Side-chain replacements in an antibody Fv against ribosome-binding factor A

The target is ribosome-binding factor A from Chloroflexota: MTNRRLEKVNVNIQRILGTLINMKNQGEVLSPIVSVTEVKISPDFAIAKIFVSIMGDENSVKLCLDSLKNNSKVFRKELSENIYLKKVPKLIFLLDDTLDKVEKMNKLFENLEIPQK

The starting antibody Fv is: VH: DVQLQESGPSLVKPSQTLSLTCSVTGDGSLIQNWSWIRKFPGNRLEYMGYVSRKGKTYYNPSLKSRISITRDTSKNQYYLDLNSVTTEDTATYYCANVFLIYWGQGTLVTVSA VL: DIVLTQSPATLSVTPGNSVSLSCRASQSIRRNLHWYQQKSHESPRLLIKYAILRDSGIPSRFRGRGRGTRFRLSINSVETEDFGMYFCQQSKKLPWTFGGGTKLEIK

In silico complex, binder last:
């Protein structure tokens, strides 16, 4: 199994799972936007680490992450219904706060920015 | 890679049935829920419908009983049939997954006498 | 059906300048709005999903914003490869619908 094939599988899982998560969240009263920022599937397809960034205050982020973890089997089933994989991995959700830091910086510049050109 | 290829006739006469095939190939990921979309001259896009892995369908009411979307899972192929076509059905036809993330290259179908 | 109205129909820009494209929905679609680019002789390419999230591999000069009924796509410092058609699409209610498109062309 080449690194190129694993990376393509990672990208496909990222795109589909990101859609599945947000489709569920946009149907609920409390609906933070979730970005799947990275997927790392093991070469044997046993597990996949799902890195997420969640837009919201600290409390909403914690609740959403816990919901993702508690519903991992549901998302695993939905993933298998939308992508054929030789083996459907167990999903491990991990918080990625890198996007949140970039967004905070971008908001600061947008609010205080003076045009340089 | 997930590869999508539409195939079928490029010219269909009015009143006939337009029949297209979407073939899905590639390694590692096979899309299991499929949509058909068409783009008319003048850049108007219309969502036509989908078929799911379990055979559930949805059809745009604008197409009503003229449309049928079916599948052959053993061939990994998905089919569009559009009955009783007119020149207004001239368009580029695309297959895509149900979430419109993966798209085929499209095939132009012209309906003319 | 949910109607999406894009404006302007055509937007002429000199490369290096920035632009903003509008999409209005006939009813609230929350953040269920997606942006696509389509160049001549190509299939649509997903740019922005759920109003604000760039798809994998999309350059950071593309930014989406909005919710409810009003949405915008911004392209900072337009590059020559950015010219083409841009469509918004809603996934709130079937049938999915598309806006009429904005053509981004060189000035």
């Amino acid at each position: 199994m080449t690194n190129r094939r694993l990376e393509k599988v990672n990208v496909n899982i990222q795109r589909i799972l990101g859609t599945l998560i947000n489709m569920k969240n946009q149907g609920e009263v409390l609906s933070p936007i979730v970005s799947v920022t990275e997927v790392k599937i093991s070469p044997d397809f046993a597990i996949a680490k799902i890195f997420v960034s969640i837009m919201g205050d600290e409390n909403s982020v914690k609740l959403c992450l816990d919901s993702l973890k508690n519903n991992s089997k549901v998302f695993r089933k939905e993933l298998s219904e939308n992508i054929y994989l030789k083996k459907v991995p167990k999903l491990i959700f991990l918080l990625d706060d890198t996007l949140d830091k970039v967004e905070k910086m971008n908001k600061l510049f947008e609010n205080l920015e003076i045009p340089q050109k | 890679d997930v590869q999508l290829q539409e195939s079928g006739p490029s010219l269909v006469k009015p009143s006939q049935t337009l029949s297209l095939t979407c073939s899905v190939t590639g390694d590692g990921s096979l899309i299991q829920n499929w949509s058909w979309i068409r783009k008319f001259p003048g850049n108007r896009l219309e969502y036509m419908g989908y078929v799911s892995r379990k055979g559930k369908t949805y059809y745009n009411p604008s197409l009503k009983s003229r449309i049928s979307i079916t599948r052959d899972t053993s061939k990994n192929q998905y089919y569009l049939d559009l009955n009783s076509v007119t020149t207004e059905d001239t368009a580029t036809y695309y297959c895509a997954n149900v979430f419109l993330i993966y798209w085929g290259q499209g095939t132009l179908v012209t309906v003319s006498a | 059906d949910i109607v999406l109205t894009q404006s302007p129909a055509t937007l002429s820009v000199t490369p290096g300048n920035s632009v903003s494209l509008s999409c209005r929905a006939s009813q609230s679609i929350r953040r269920n709005l997606h942006w696509y680019q389509q160049k001549s002789h190509e299939s649509p390419r997903l740019l922005i999903k759920y109003a604000i999230l760039r798809d994998s591999g999309i350059p950071s000069r593309f930014r989406g914003r909005g919710r409810g009924t009003r949405f915008r796509l911004s392209i900072n410092s337009v590059e020559t490869e950015d010219f083409g058609m841009y469509f918004c699409q809603q996934s709130k209610k079937l049938p999915w619908t598309f806006g009429g498109g904005t053509k981004l062309e060189i000035k």

Numbering is sequential along each chain. Antibody residues carry VH or VL, and all others belong to the target. Every structure and outcome here is computed rather than measured.

The site spans a helical face running from K8 to Q26, a patch around I33 and M55, and the helix end and loop from S80 to Y84. The starting Fv is the first lead.

The first variant combines VH G28A, in CDR-H1, with VL Y50F, in CDR-L2. The glycine has no steady contact, while the tyrosine lies against N22 and Q26. Swapped in, the pair boosts predicted binding and becomes the current lead. VH A28 also lacks steady contacts, but VL F50 settles against T19, N22 and M23. A ring without a hydroxyl may suit this partly nonpolar surface, though neither replacement is tested alone.

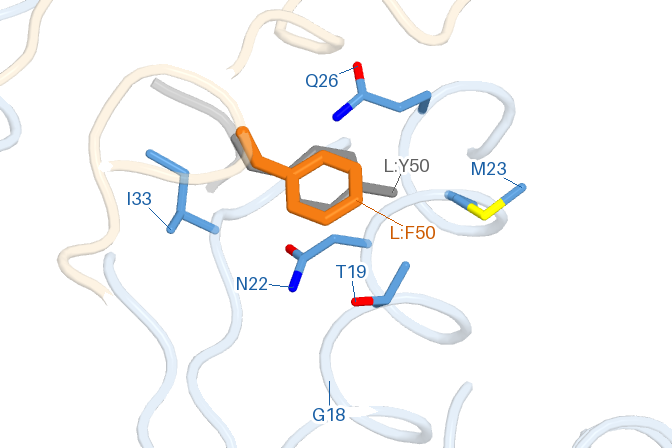
VL Y50F near T19, N22, M23 and Q26, with the old side chain gray, the new one orange and target residues blue. Only one of the repeated predictions is pictured each time, with dashes for its possible hydrogen bonds; the description keeps to bonds found in a majority of the models.

Here VL R31N and VL F50Y are examined, replacing a CDR-L1 arginine that touches I33 and the ring against T19, N22 and M23. Predicted binding is greatly diminished, and no reliable pose emerges. The starting Fv docks with tyrosine, so the shorter side chain at VL 31 may contribute.

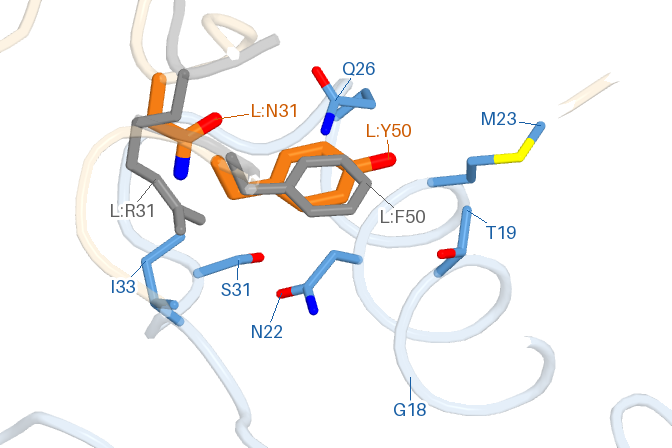
VL F50Y and VL R31N with T19, N22, M23, Q26 and I33.

VH L30F alters a CDR-H1 residue whose backbone hydrogen-bonds to that of Y84, and VL N32H a CDR-L1 residue touching Q26. Together they weaken predicted binding. VH F30 reaches V9, N12, I83 and Y84, and VL H32 hydrogen-bonds to Q26. However, VH Q32 trades its backbone bond with N82 for a bond to S80, and VH K54 nears the like-charged K77, which may offset the gains.

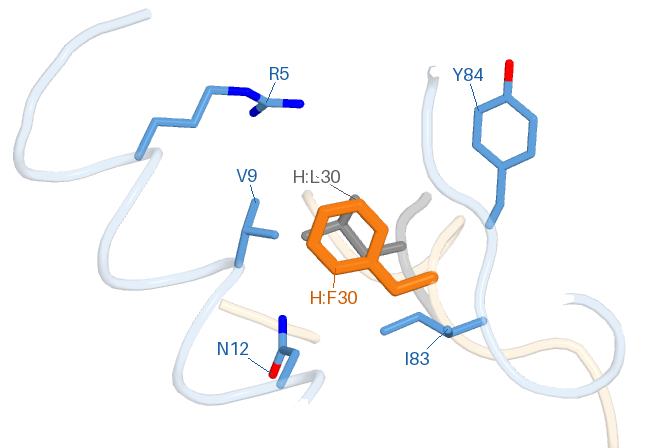
VH L30F with V9, N12, I83 and Y84.

VH F99M replaces the CDR-H3 ring nestled among I16, T19, L20, M23 and N82, while VL D55N removes a salt-bridge partner of R15. This variant is predicted to underperform the current lead badly and cannot be placed with confidence. Losing either the broad ring or the charge could be responsible.

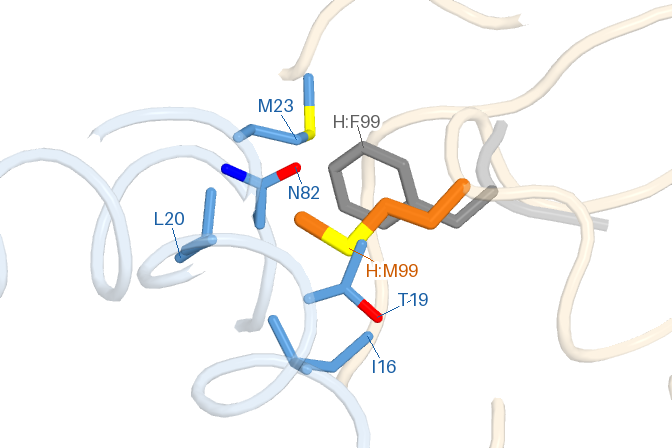
VH F99M among I16, T19, L20, M23 and N82.

VH I31Y enlarges a residue that only grazes N12 and N82, and VH F99Y adds a hydroxyl to the ring beside L20. The pair severely impairs modelled binding, leaving the pose uncertain. Crowding is one possible cause, but there are no dependable contacts to show it.

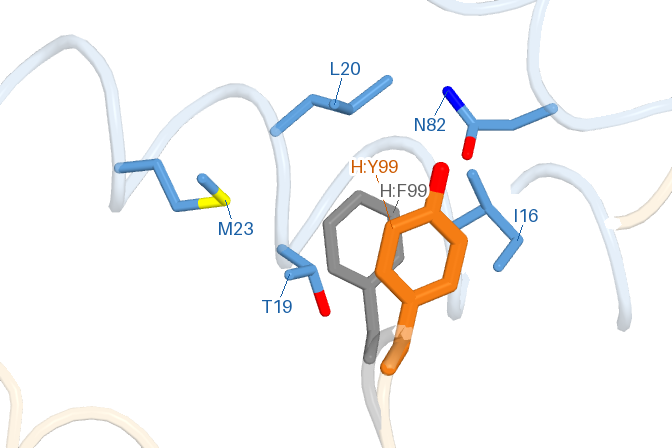
VH F99Y laid onto the earlier design's pose, with I16, T19, L20, M23 and N82.

Next come VH D27E, at an acid paired with R5 and K8, and VH L30F, at the backbone link to Y84. Predicted binding is essentially unaffected, so the lead stays. VH E27 keeps only the R5 salt bridge, while VH F30 keeps the backbone link and adds contact with V9, I83, Y84 and L85. Gains and losses may cancel. Since the phenylalanine is tolerated here, suspicion for the earlier decline shifts toward VL N32H.

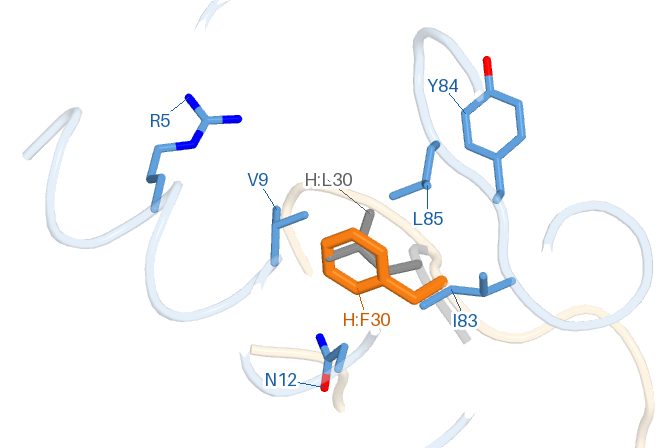
VH L30F with V9, I83, Y84 and L85.

In CDR-L2, VL I52R replaces a residue resting against I33 and M55, and VL D55Y replaces the acid facing R15. They weaken predicted binding sharply, with no trustworthy pose. Putting charge on a nonpolar patch and removing a salt bridge are both plausible costs.

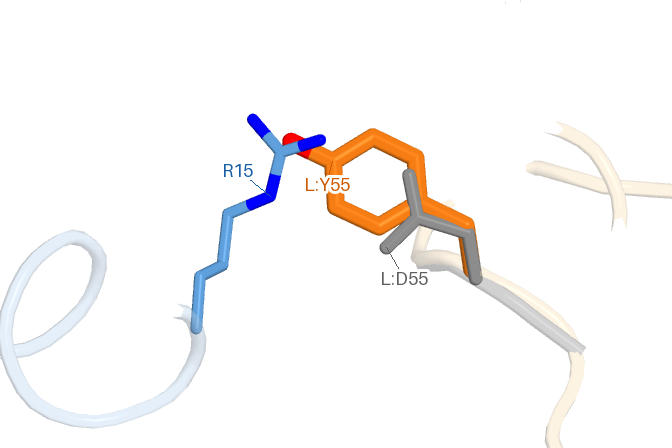
VL D55Y laid onto the earlier design's pose, beside R15.

VL R31G and VL I52R change two residues touching I33, the latter also touching M55. The Fv bearing them underperforms the current lead in the prediction. VL G31 makes a backbone hydrogen bond to Q26 but leaves I33, and VL R52 keeps I33 but loses M55. Thinner cover of this nonpolar patch is the likely cost. A pose survives with VL R52, hinting that VL D55Y contributed to the preceding failure.

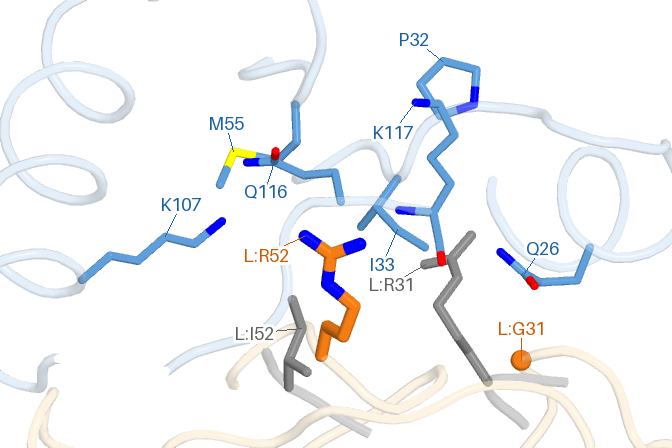
VL R31G and VL I52R with Q26, I33 and M55.

VH I101L changes only the branching of a CDR-H3 side chain lying against R15. It boosts predicted binding, and this variant becomes the current lead. VH L101 keeps the contact and adds a hydrogen bond from its backbone to R15, while VH I31 closes onto N12. Moving the branch away from the backbone probably lets the loop seat better.

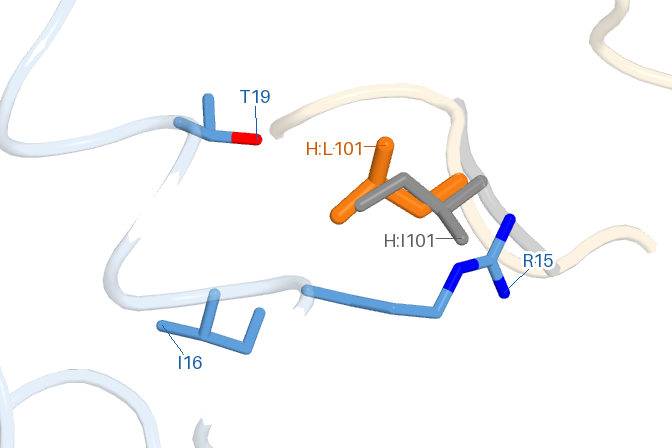
VH I101L with R15, I16 and T19.

Here VH F99Y is examined alone, at the ring among I16, T19, L20, M23 and N82. Predicted binding is about the same, and the phenylalanine stays. VH Y99 holds T19, L20 and M23 but loses I16 and N82, and VL F50 slips off Q26. The site appears to accept either ring. This points toward VH I31Y as the problem in the earlier pairing, although the lead has since changed.

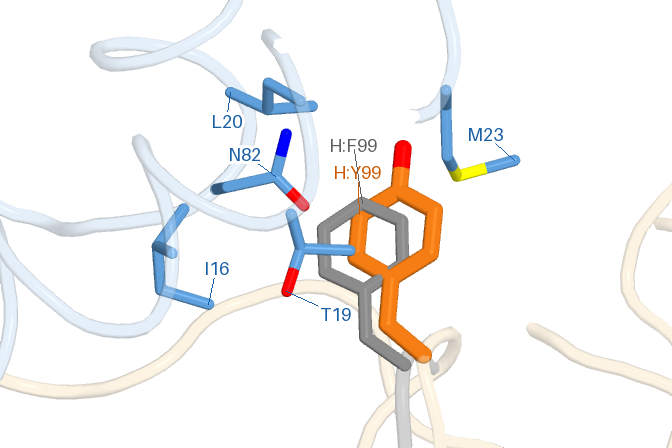
VH F99Y among I16, T19, L20, M23 and N82.

VH N33E replaces a CDR-H1 residue hydrogen-bonded to N82 and the E81 backbone. VH Y102R replaces a CDR-H3 residue that hydrogen-bonds to N12 and leans on R15. Together they greatly weaken predicted binding, and the docking becomes unreliable. Each would bring like charges together, glutamate near E81 and arginine near R15, so repulsion is a reasonable guess.

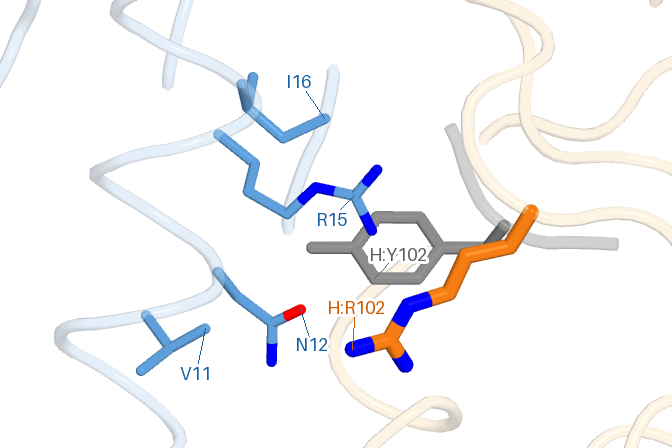
VH Y102R with N12, R15 and I16.

VL F50S removes the ring covering T19, N22, M23 and Q26, and VL D55Q neutralizes the partner of R15. This variant is predicted to fall far short of the current lead and yields no convincing pose. Serine probably cannot fill the ring's place, and glutamine cannot form a salt bridge, but their effects are not separated.

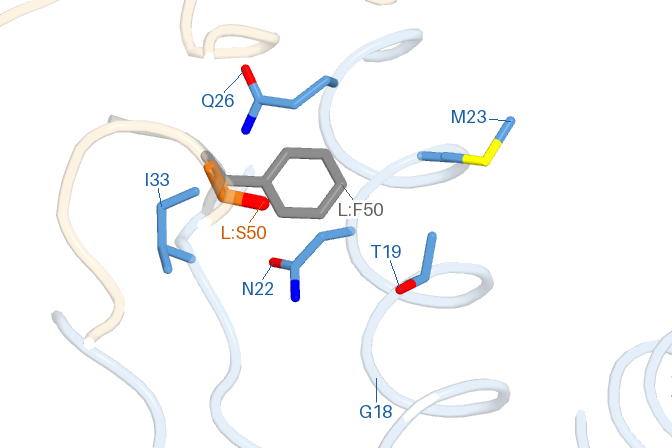
VL F50S laid onto the earlier design's pose, with T19, N22, M23 and Q26.

VH L101I alters the residue bonded through its backbone to R15, and VL I52A shortens a side chain touching I33. The pair impairs modelled binding. The backbone bond disappears, VL A52 scarcely reaches I33, and VH Q32 loses side-chain contact with N82. Undoing the helpful leucine likely explains at least part of the decline.

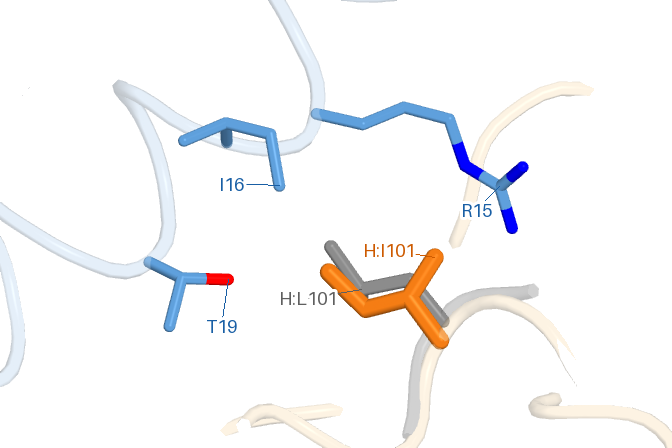
VH L101I with R15, I16 and T19.

Here VH Q32A and VL N32L are examined. The glutamine lies along N82, I83 and Y84, with a backbone bond to N82, and the asparagine touches Q26. Predicted binding is enhanced, making this the current lead. VH A32 keeps the backbone bond, and VH R53 in CDR-H2 now touches E81 and hydrogen-bonds to the backbones of S80 and I83. VL L32 adds contact with M23, though VL F50 leaves Q26. Alanine may make room for the arginine, and leucine suits a methionine neighbor, but credit belongs to the pair.

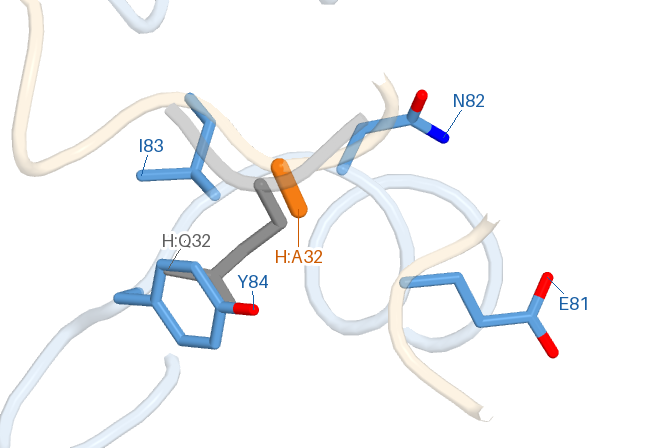
VH Q32A with E81, N82, I83 and Y84.

VL R31G removes a side chain spanning Q26 and I33, and VL F50Y modifies the ring against T19, N22 and M23. They weaken predicted binding substantially. VL G31 only brushes Q26, VL Y50 retains just N22, and VL L32 loses M23. The light chain seems to lose much of its nonpolar hold.

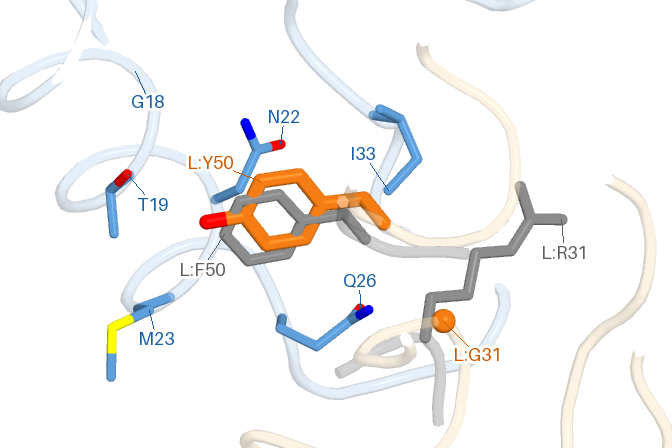
VL F50Y and VL R31G with T19, N22, M23, Q26 and I33.

The best design overall carries VH G28A, Q32A and I101L with VL N32L and Y50F. Its modelled interface is confident, and its predicted binding is far better than that of the starting Fv.

Its sequence is: VH: DVQLQESGPSLVKPSQTLSLTCSVTGDASLIANWSWIRKFPGNRLEYMGYVSRKGKTYYNPSLKSRISITRDTSKNQYYLDLNSVTTEDTATYYCANVFLLYWGQGTLVTVSA VL: DIVLTQSPATLSVTPGNSVSLSCRASQSIRRLLHWYQQKSHESPRLLIKFAILRDSGIPSRFRGRGRGTRFRLSINSVETEDFGMYFCQQSKKLPWTFGGGTKLEIK

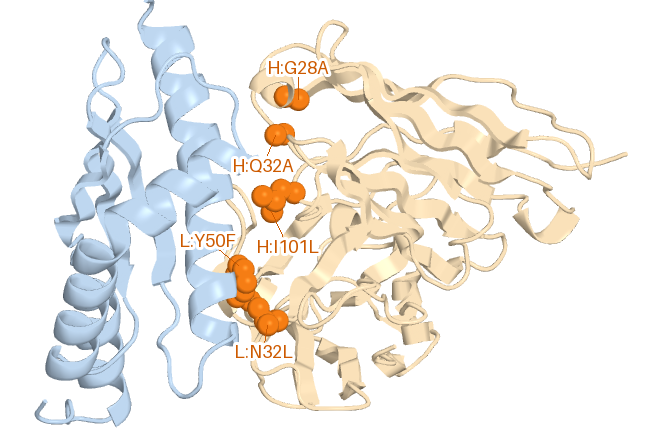
The final complex, with the target pale blue, the Fv pale orange and side chains that differ from the start as orange spheres.

The predictions favor nonpolar cover of the helix from T19 to M23, with an aromatic ring at VH 99, phenylalanine at VL 50 and leucine at VL 32. Around R15, they favor leucine over isoleucine at VH 101, tyrosine at VH 102 and aspartate at VL 55. Along S80 to Y84, they favor hydrogen bonds from the backbones of VH L30 and a small VH A32, and from VH N33 and VH R53. I33 appears best covered by VL R31 and VL I52.

The predictions argue against removing the acid opposite R15, shortening VL R31, restoring tyrosine at VL 50, enlarging VH I31, or placing like charges beside R15 and E81. These cautions all come from paired replacements, so they are less certain than the preference for VH L101, which is tested alone.